User: My binder covers a mostly helical surface of a DUF6794 domain-containing protein from Methylococcaceae, where leucine, alanine and tryptophan side chains lie among charged and polar ones.

The target is: MKTQGLAPQLAGLQPPTTVSAAVEQLCLILSDADKLALAAKSEDQLVDYHLSLGLAIRNAWLYTPENQLLQDCGVRHPDDASAVIIHALWKNL

The starting minibinder, 89 residues long, is: MERRKRRIARRYMRAFVDELMAVLDEESEGLSERERRRLLDIVLRAVVRFRRYLERLLEQGLSEEELERRISEFMEELIEELKRRIENQ

The two are predicted to dock like this:
Amino acid sequence: MKTQGLAPQLAGLQPPTTVSAAVEQLCLILSDADKLALAAKSEDQLVDYHLSLGLAIRNAWLYTPENQLLQDCGVRHPDDASAVIIHALWKNL
Amino acid sequence: MERRKRRIARRYMRAFVDELMAVLDEESEGLSERERRRLLDIVLRAVVRFRRYLERLLEQGLSEEELERRISEFMEELIEELKRRIENQ
């Protein structure tokens, strides 16, 4: 769980409104060690990030009214939206 | 079935990442920030390349024995290539 300083870093930038913009910002902010750990995961292990990276993403970007990023993810719940974003990040690495 | 093959692939990936982290720790001494960033990029690309190779192998329906053989061969080649790239940095 190496994400405790991550939510403030995410919140310090203008929130992304698309999945691709979210992925770009995560690539800039995450340490290379965190990227290595994520890159090493198989697709079915990405759920392991739900309460770490996923929580940081939700808290920083997804709990606002009329959320454009949530809409771009194509899902109704921030829990599902953070999973969409993590999967897209994983695919992009 | 497929779970056993995924466990095999995870075991090799864990070993690979452990090796690469050790190489990172060893090679980072005395590097400038730019050199350190380049080193980390080399290592990240190797992990991603290995993951993608594992994903392709798992789709091919190989026996567990053939899977391990292919993984071991690729991992050895990739580690050697990685070490050469690091020394030429």

Expert: All structures and binding outcomes discussed here are computed, not measured. Each trial makes substitutions in the best binder so far, called the reference, and is compared with it. Residues belong to the binder unless assigned to the target.

User: V47, in helix 2, rests against target L36, A39 and A40. Is V47W predicted to strengthen or weaken the complex?

Expert: It weakens the modelled complex. The binder sits differently, with W47 against target D32, K35, L36 and L93. The indole is probably too large for the space valine fills.

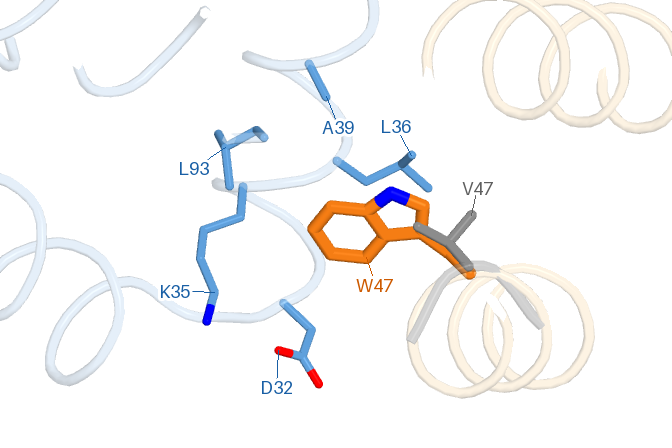
V47W near target D32, K35, L36, A39 and L93, with the old binder laid onto the new pose (old side chain gray, new orange, target residues blue). Throughout, dashed lines are the polar contacts of just the one model drawn; the text goes by what most predictions agree on, which may be fewer bonds.

User: M13 touches target A40, L40 touches target D32, and R51 lies against target W90 and hydrogen-bonds to its backbone. Are M13L, L40E and R51I together expected to hold the target more firmly?

Expert: No, far less firmly in the prediction, which finds no reliable placement. Glutamate may repel target D32, and isoleucine cannot make arginine's hydrogen bond, but the effects are not separated.

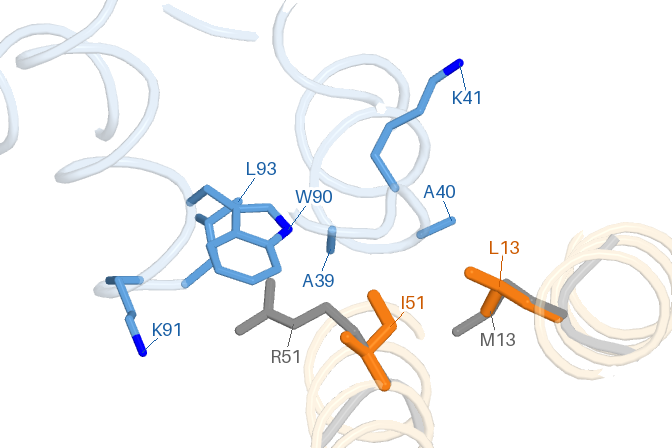
R51I and M13L, laid onto the earlier pose, near target A39, A40 and W90.

User: R10, in helix 1, forms a salt bridge with target D44 and touches target Q45, while L40 meets target D32. Does the R10L, L40Q variant bind less well in the model?

Expert: No, it is predicted to bind about as well, so the reference stays. L10 has no lasting contact, but Q40 hydrogen-bonds to target D32, M21 reaches target A33 and L36, and R51 meets target A40. These gains may offset the lost salt bridge.

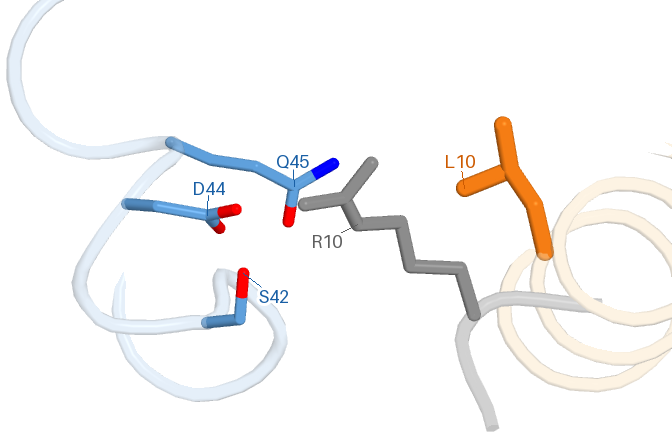
R10L with target S42, D44 and Q45.

User: If we make R51H, replacing the arginine beside target W90, do we lose predicted affinity?

Expert: Yes, computed affinity falls. H51 touches target S42 instead, probably being too short to reproduce arginine's interactions. M21 and L24 gain contacts, but V47 loses target L36 and V48 loses target L93.

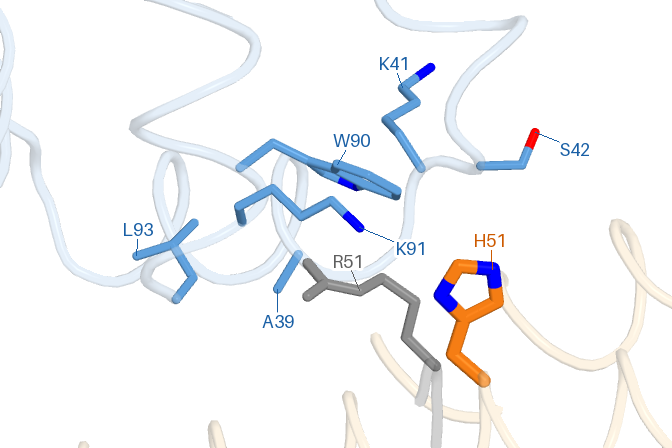
R51H with target A39, S42, W90 and L93.

User: R6, in helix 1, forms a salt bridge with target D44. Does R6K strengthen or weaken the modelled complex?

Expert: It is predicted to strengthen it, and this variant becomes the reference. K6 keeps the salt bridge. M21 gains target A33 and L36, while V47 loses target L36 and V48 loses target L93. The binder may settle a little differently, but the same shifts accompany R51H, so they do not explain the gain.

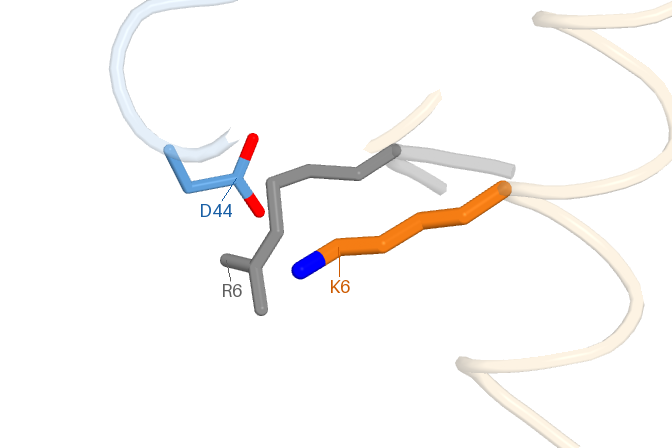
R6K with target D44.

User: R51 now hydrogen-bonds to the backbone of target A39 and still leans on target W90. Is the R51M variant expected to bind less well than the reference?

Expert: Yes, far less well, and the prediction cannot place the binder with confidence. Methionine is long and flexible but lacks arginine's charge and hydrogen-bond donors, which suggests that nonpolar contact alone is insufficient here.

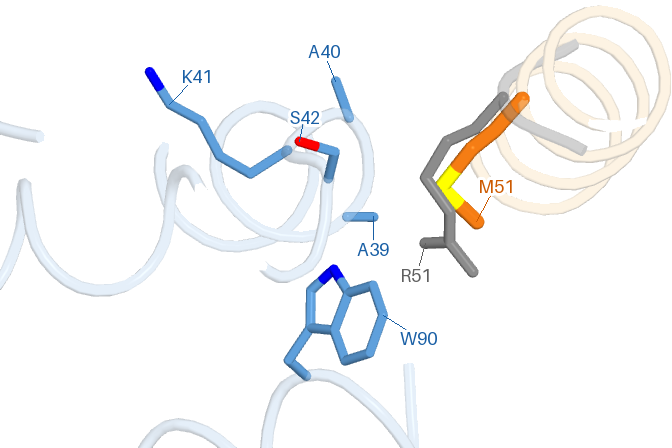
R51M with target A39, A40, K41, S42 and W90.

User: Along helix 2, L40 touches target D32, L44 touches target K35 and L36, and V47 touches target A39 and A40. Do L40M, L44Y and V47Y together cost predicted affinity?

Expert: Yes, computed affinity falls steeply, with no dependable binding arrangement. Two tyrosines plausibly crowd this closely fitted face, although no single substitution can be blamed.

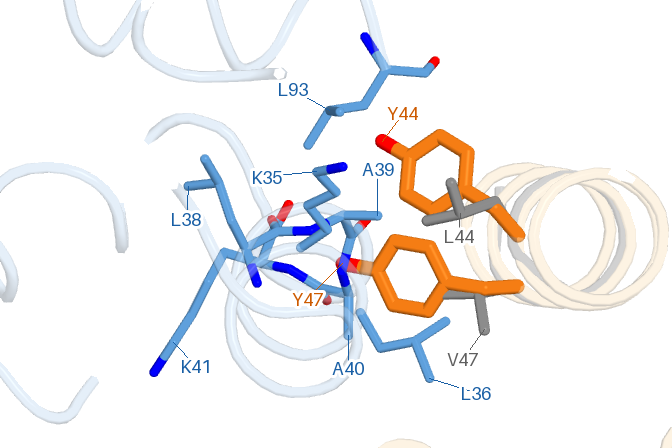
V47Y and L44Y, laid onto the earlier pose, near target K35, L36, A39, A40 and L93.

User: Also in helix 2, V43 sits against target L36, while Y53 has no regular target contact. Do V43A and Y53F strengthen or weaken the predicted complex?

Expert: They strengthen it in the model, and both are carried forward. A43 only grazes target L36, which L40 now reaches. The smaller side chain may let the helix settle closer, though F53, still without a target contact, could contribute through the binder's fold.

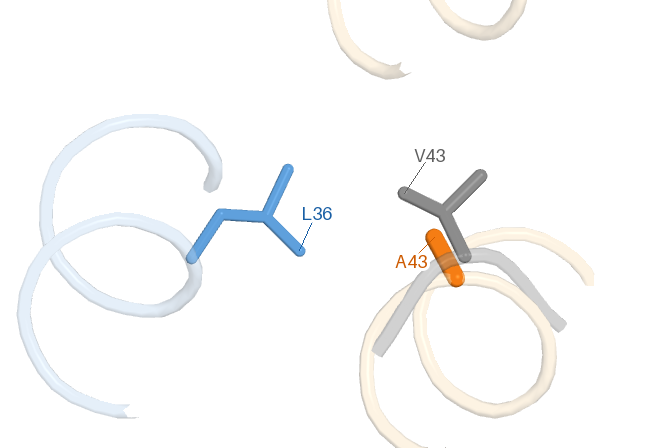
V43A with target L36.

User: In this reference, R10 touches target Q45 and R36 forms a salt bridge with target D32. I'm curious whether R10K with R36E leaves the target more firmly bound in the model.

Expert: No, less firmly, by prediction. K10 only brushes target Q45, and E36 has no stable contact. Reversing the charge near target D32 is a plausible cause, as is lysine's shorter reach.

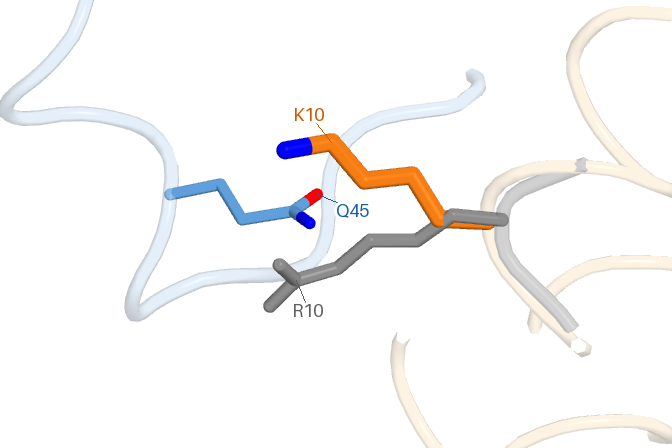
R10K with target Q45.

User: M21, in helix 1, lies against target A33 and L36, whereas S28 and D41 make no consistent target contact. Is the M21V, S28G, D41N variant predicted to bind less well?

Expert: No, it is predicted to bind better, and all three enter the reference. V21 keeps target A33, and V17 now meets target L36. Compact valine may let helix 1 fit more snugly, but the other two substitutions could share the credit.

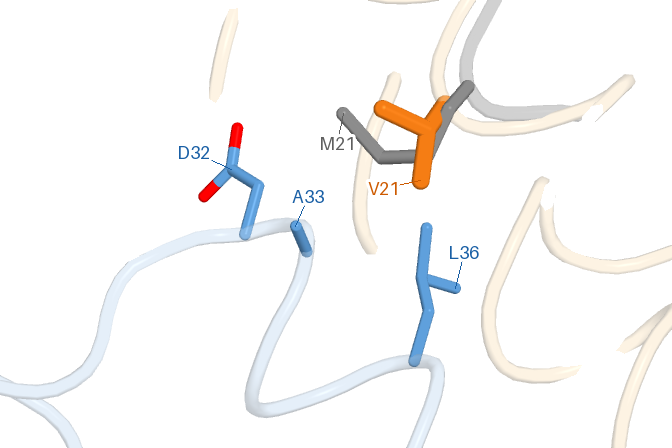
M21V with target D32, A33 and L36.

User: Here R10 pairs with target D44 and touches target Q45, L44 contacts target K35, L36 and L93, and E55 skims target S42. If we make R10N, L44D and E55S, do we lose computed affinity?

Expert: Yes, the predicted loss is large, and no trustworthy pose emerges. Burying aspartate against the target's leucines is probably costly, and asparagine cannot form the salt bridge, but their shares are unknown.

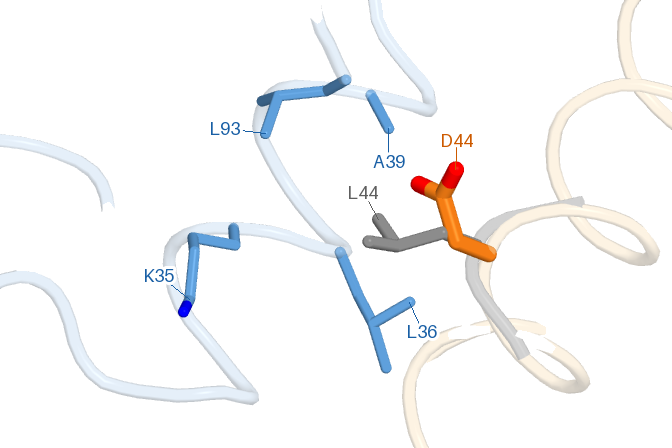
L44D with target K35, L36, A39 and L93.

User: M13, in helix 1, rests on target A40. Does M13A strengthen or weaken the modelled complex?

Expert: It does neither appreciably in the prediction, so M13 stays. A13 hardly reaches target A40, while V17 gains target A37. The long side chain appears dispensable.

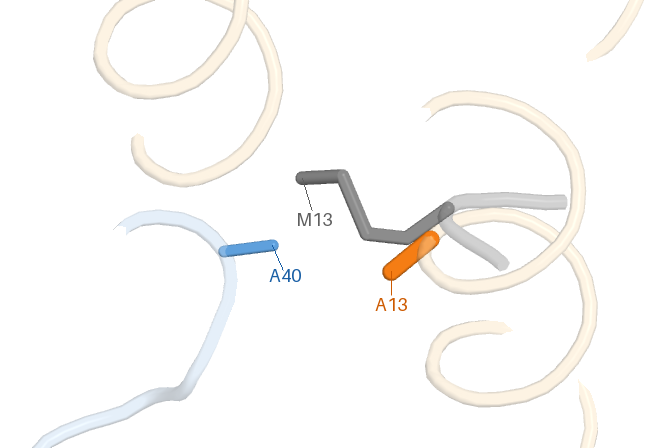
M13A with target A40.

User: L31, in a loop, and E33 and I42, in helix 2, have no lasting target contacts. Are L31M, E33A and I42M expected to give a firmer hold?

Expert: No, the predicted hold is about as firm, and the reference is unchanged. The new side chains also stay out of the interface, which probably explains the tolerance.

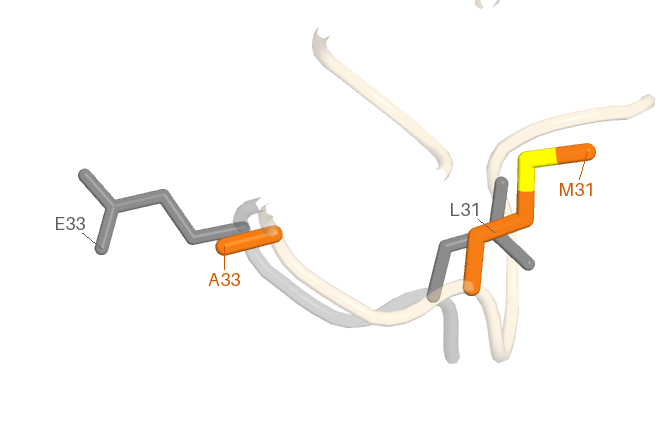
L31M and E33A, with no target residue close enough to draw.

User: E2, in helix 1, and E77, in helix 3, lack regular target contacts, while M13 meets target A40. Does the E2S, M13A, E77K variant bind less well in the model?

Expert: No, predicted binding is about the same, and none is adopted. A13 no longer holds target A40, and V17 again gains target A37. The charge changes, both outside the interface, seem to matter little.

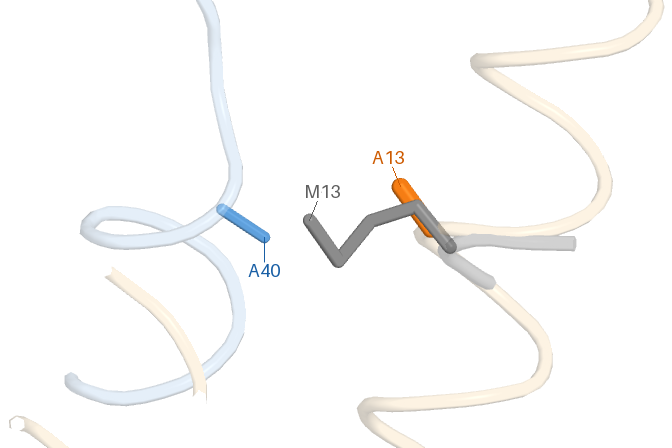
M13A with target A40.

User: M13 touches target A40, L40 touches target D32 and L36, and E55 grazes target S42. With M13L, L40H and E55N, do we lose predicted affinity?

Expert: Yes, computed affinity drops sharply. Yet all three positions keep their partners, H40 adds target K35, and R51 gains a hydrogen bond to the backbone of target K41. The contacts do not explain the drop, though polar histidine may suit target L36 poorly.

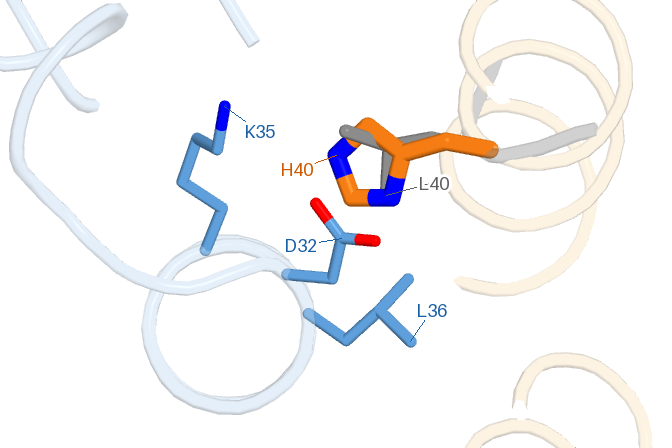
L40H with target D32, K35 and L36.

User: A43 brushes target L36, L44 contacts target K35, L36 and L93, and R51 engages target A39 and W90. Do A43I, L44F and R51E strengthen or weaken the predicted complex?

Expert: They weaken it greatly in the model, leaving the binder's placement uncertain. Added bulk may push the helix away, and glutamate cannot donate arginine's hydrogen bond. Either or both could be responsible.

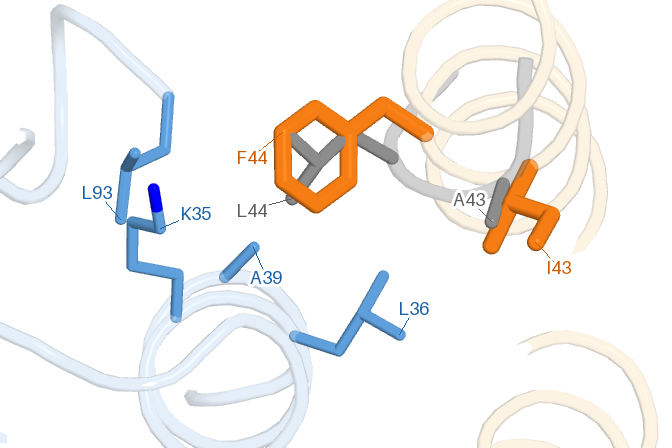
L44F and A43I with target K35, L36, A39 and L93.

User: I42 has no consistent partner on the target. Is I42M alone expected to leave the target more firmly bound?

Expert: No, about as firmly in the prediction, so I42 stays. M42 finds no partner either, suggesting that this exchange has little bearing on the interface.

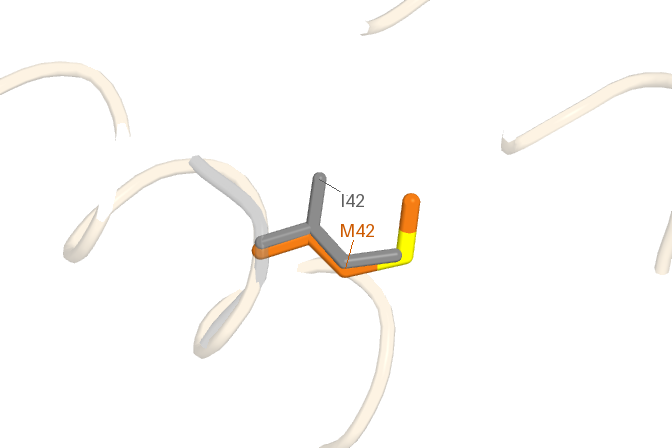
I42M, with no target residue near enough to show.

User: R45, in helix 2, also lacks a stable target contact. Is the R45K variant predicted to bind less well?

Expert: No, about as well in the model, and the reference stands. Lysine keeps the charge and remains outside the interface, so probably little changes.

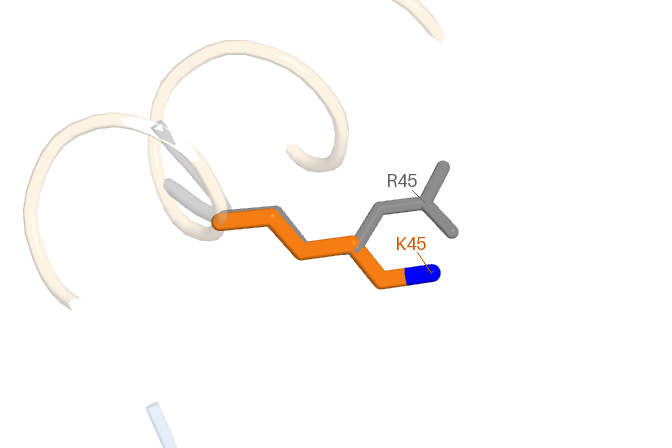
R45K, with no target residue within drawing range.

User: L40 lies against target D32 and L36. If we make L40K, do we lose modelled affinity?

Expert: Yes, predicted affinity falls a long way. K40 forms a salt bridge with target D32 but leaves target L36. Although V47 gains target L36, V17 loses it, V21 loses target A33, and L44 loses target K35. The charge pair apparently cannot repay the disturbed packing.

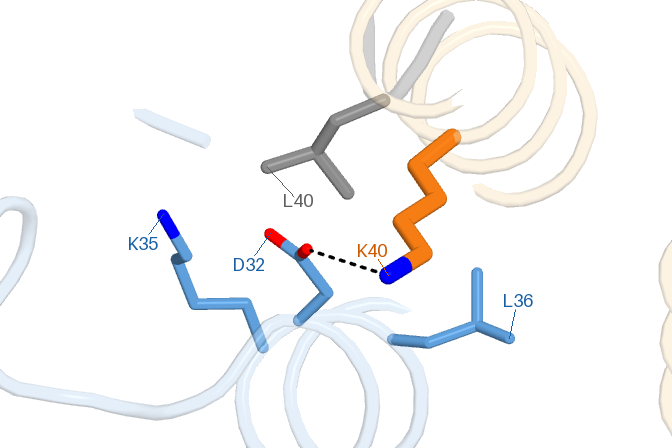
L40K with target D32, K35 and L36.

User: Which design is best overall, and what does this target want from a binder?

Expert: The best carries R6K, M21V, S28G, D41N, V43A and Y53F. It is predicted to bind far better than the start, with a confidently modelled interface.

Its sequence is: MERRKKRIARRYMRAFVDELVAVLDEEGEGLSERERRRLLNIALRAVVRFRRFLERLLEQGLSEEELERRISEFMEELIEELKRRIENQ

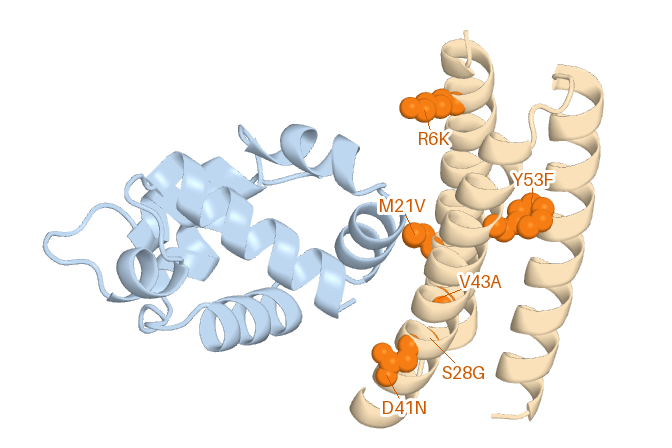
The whole final complex, with the target pale blue, the binder pale orange and side chains that differ from the start as orange spheres.

The predictions favor modestly sized aliphatic side chains around target L36 and the nearby alanines. On helix 2, L40 covers target D32 and L36, L44 meets target K35, L36 and L93, and V47 fits against target A39 and A40. On helix 1, V17 meets target L36 and V21 meets target A33. M13 touches target A40, though alanine serves about as well. Smaller residues at 21 and 43 are favored, but only tested alongside other substitutions.

Around this patch, the predictions favor positive side chains. R51 hydrogen-bonds to the backbone of target A39 and lies against target W90, and neither histidine nor methionine replaces it. R10 pairs with target D44, although R10L is tolerated together with L40Q. Lysine is preferred to arginine at 6, even though it is not among the final contacts.

The predictions disfavor tryptophan at 47 and lysine at 40. They also disfavor combinations that put aromatic rings at 44 or 47, histidine at 40, or acidic residues at 36, 40 or 44. A possible salt bridge appears to be a poor reason to give up a well-fitted leucine.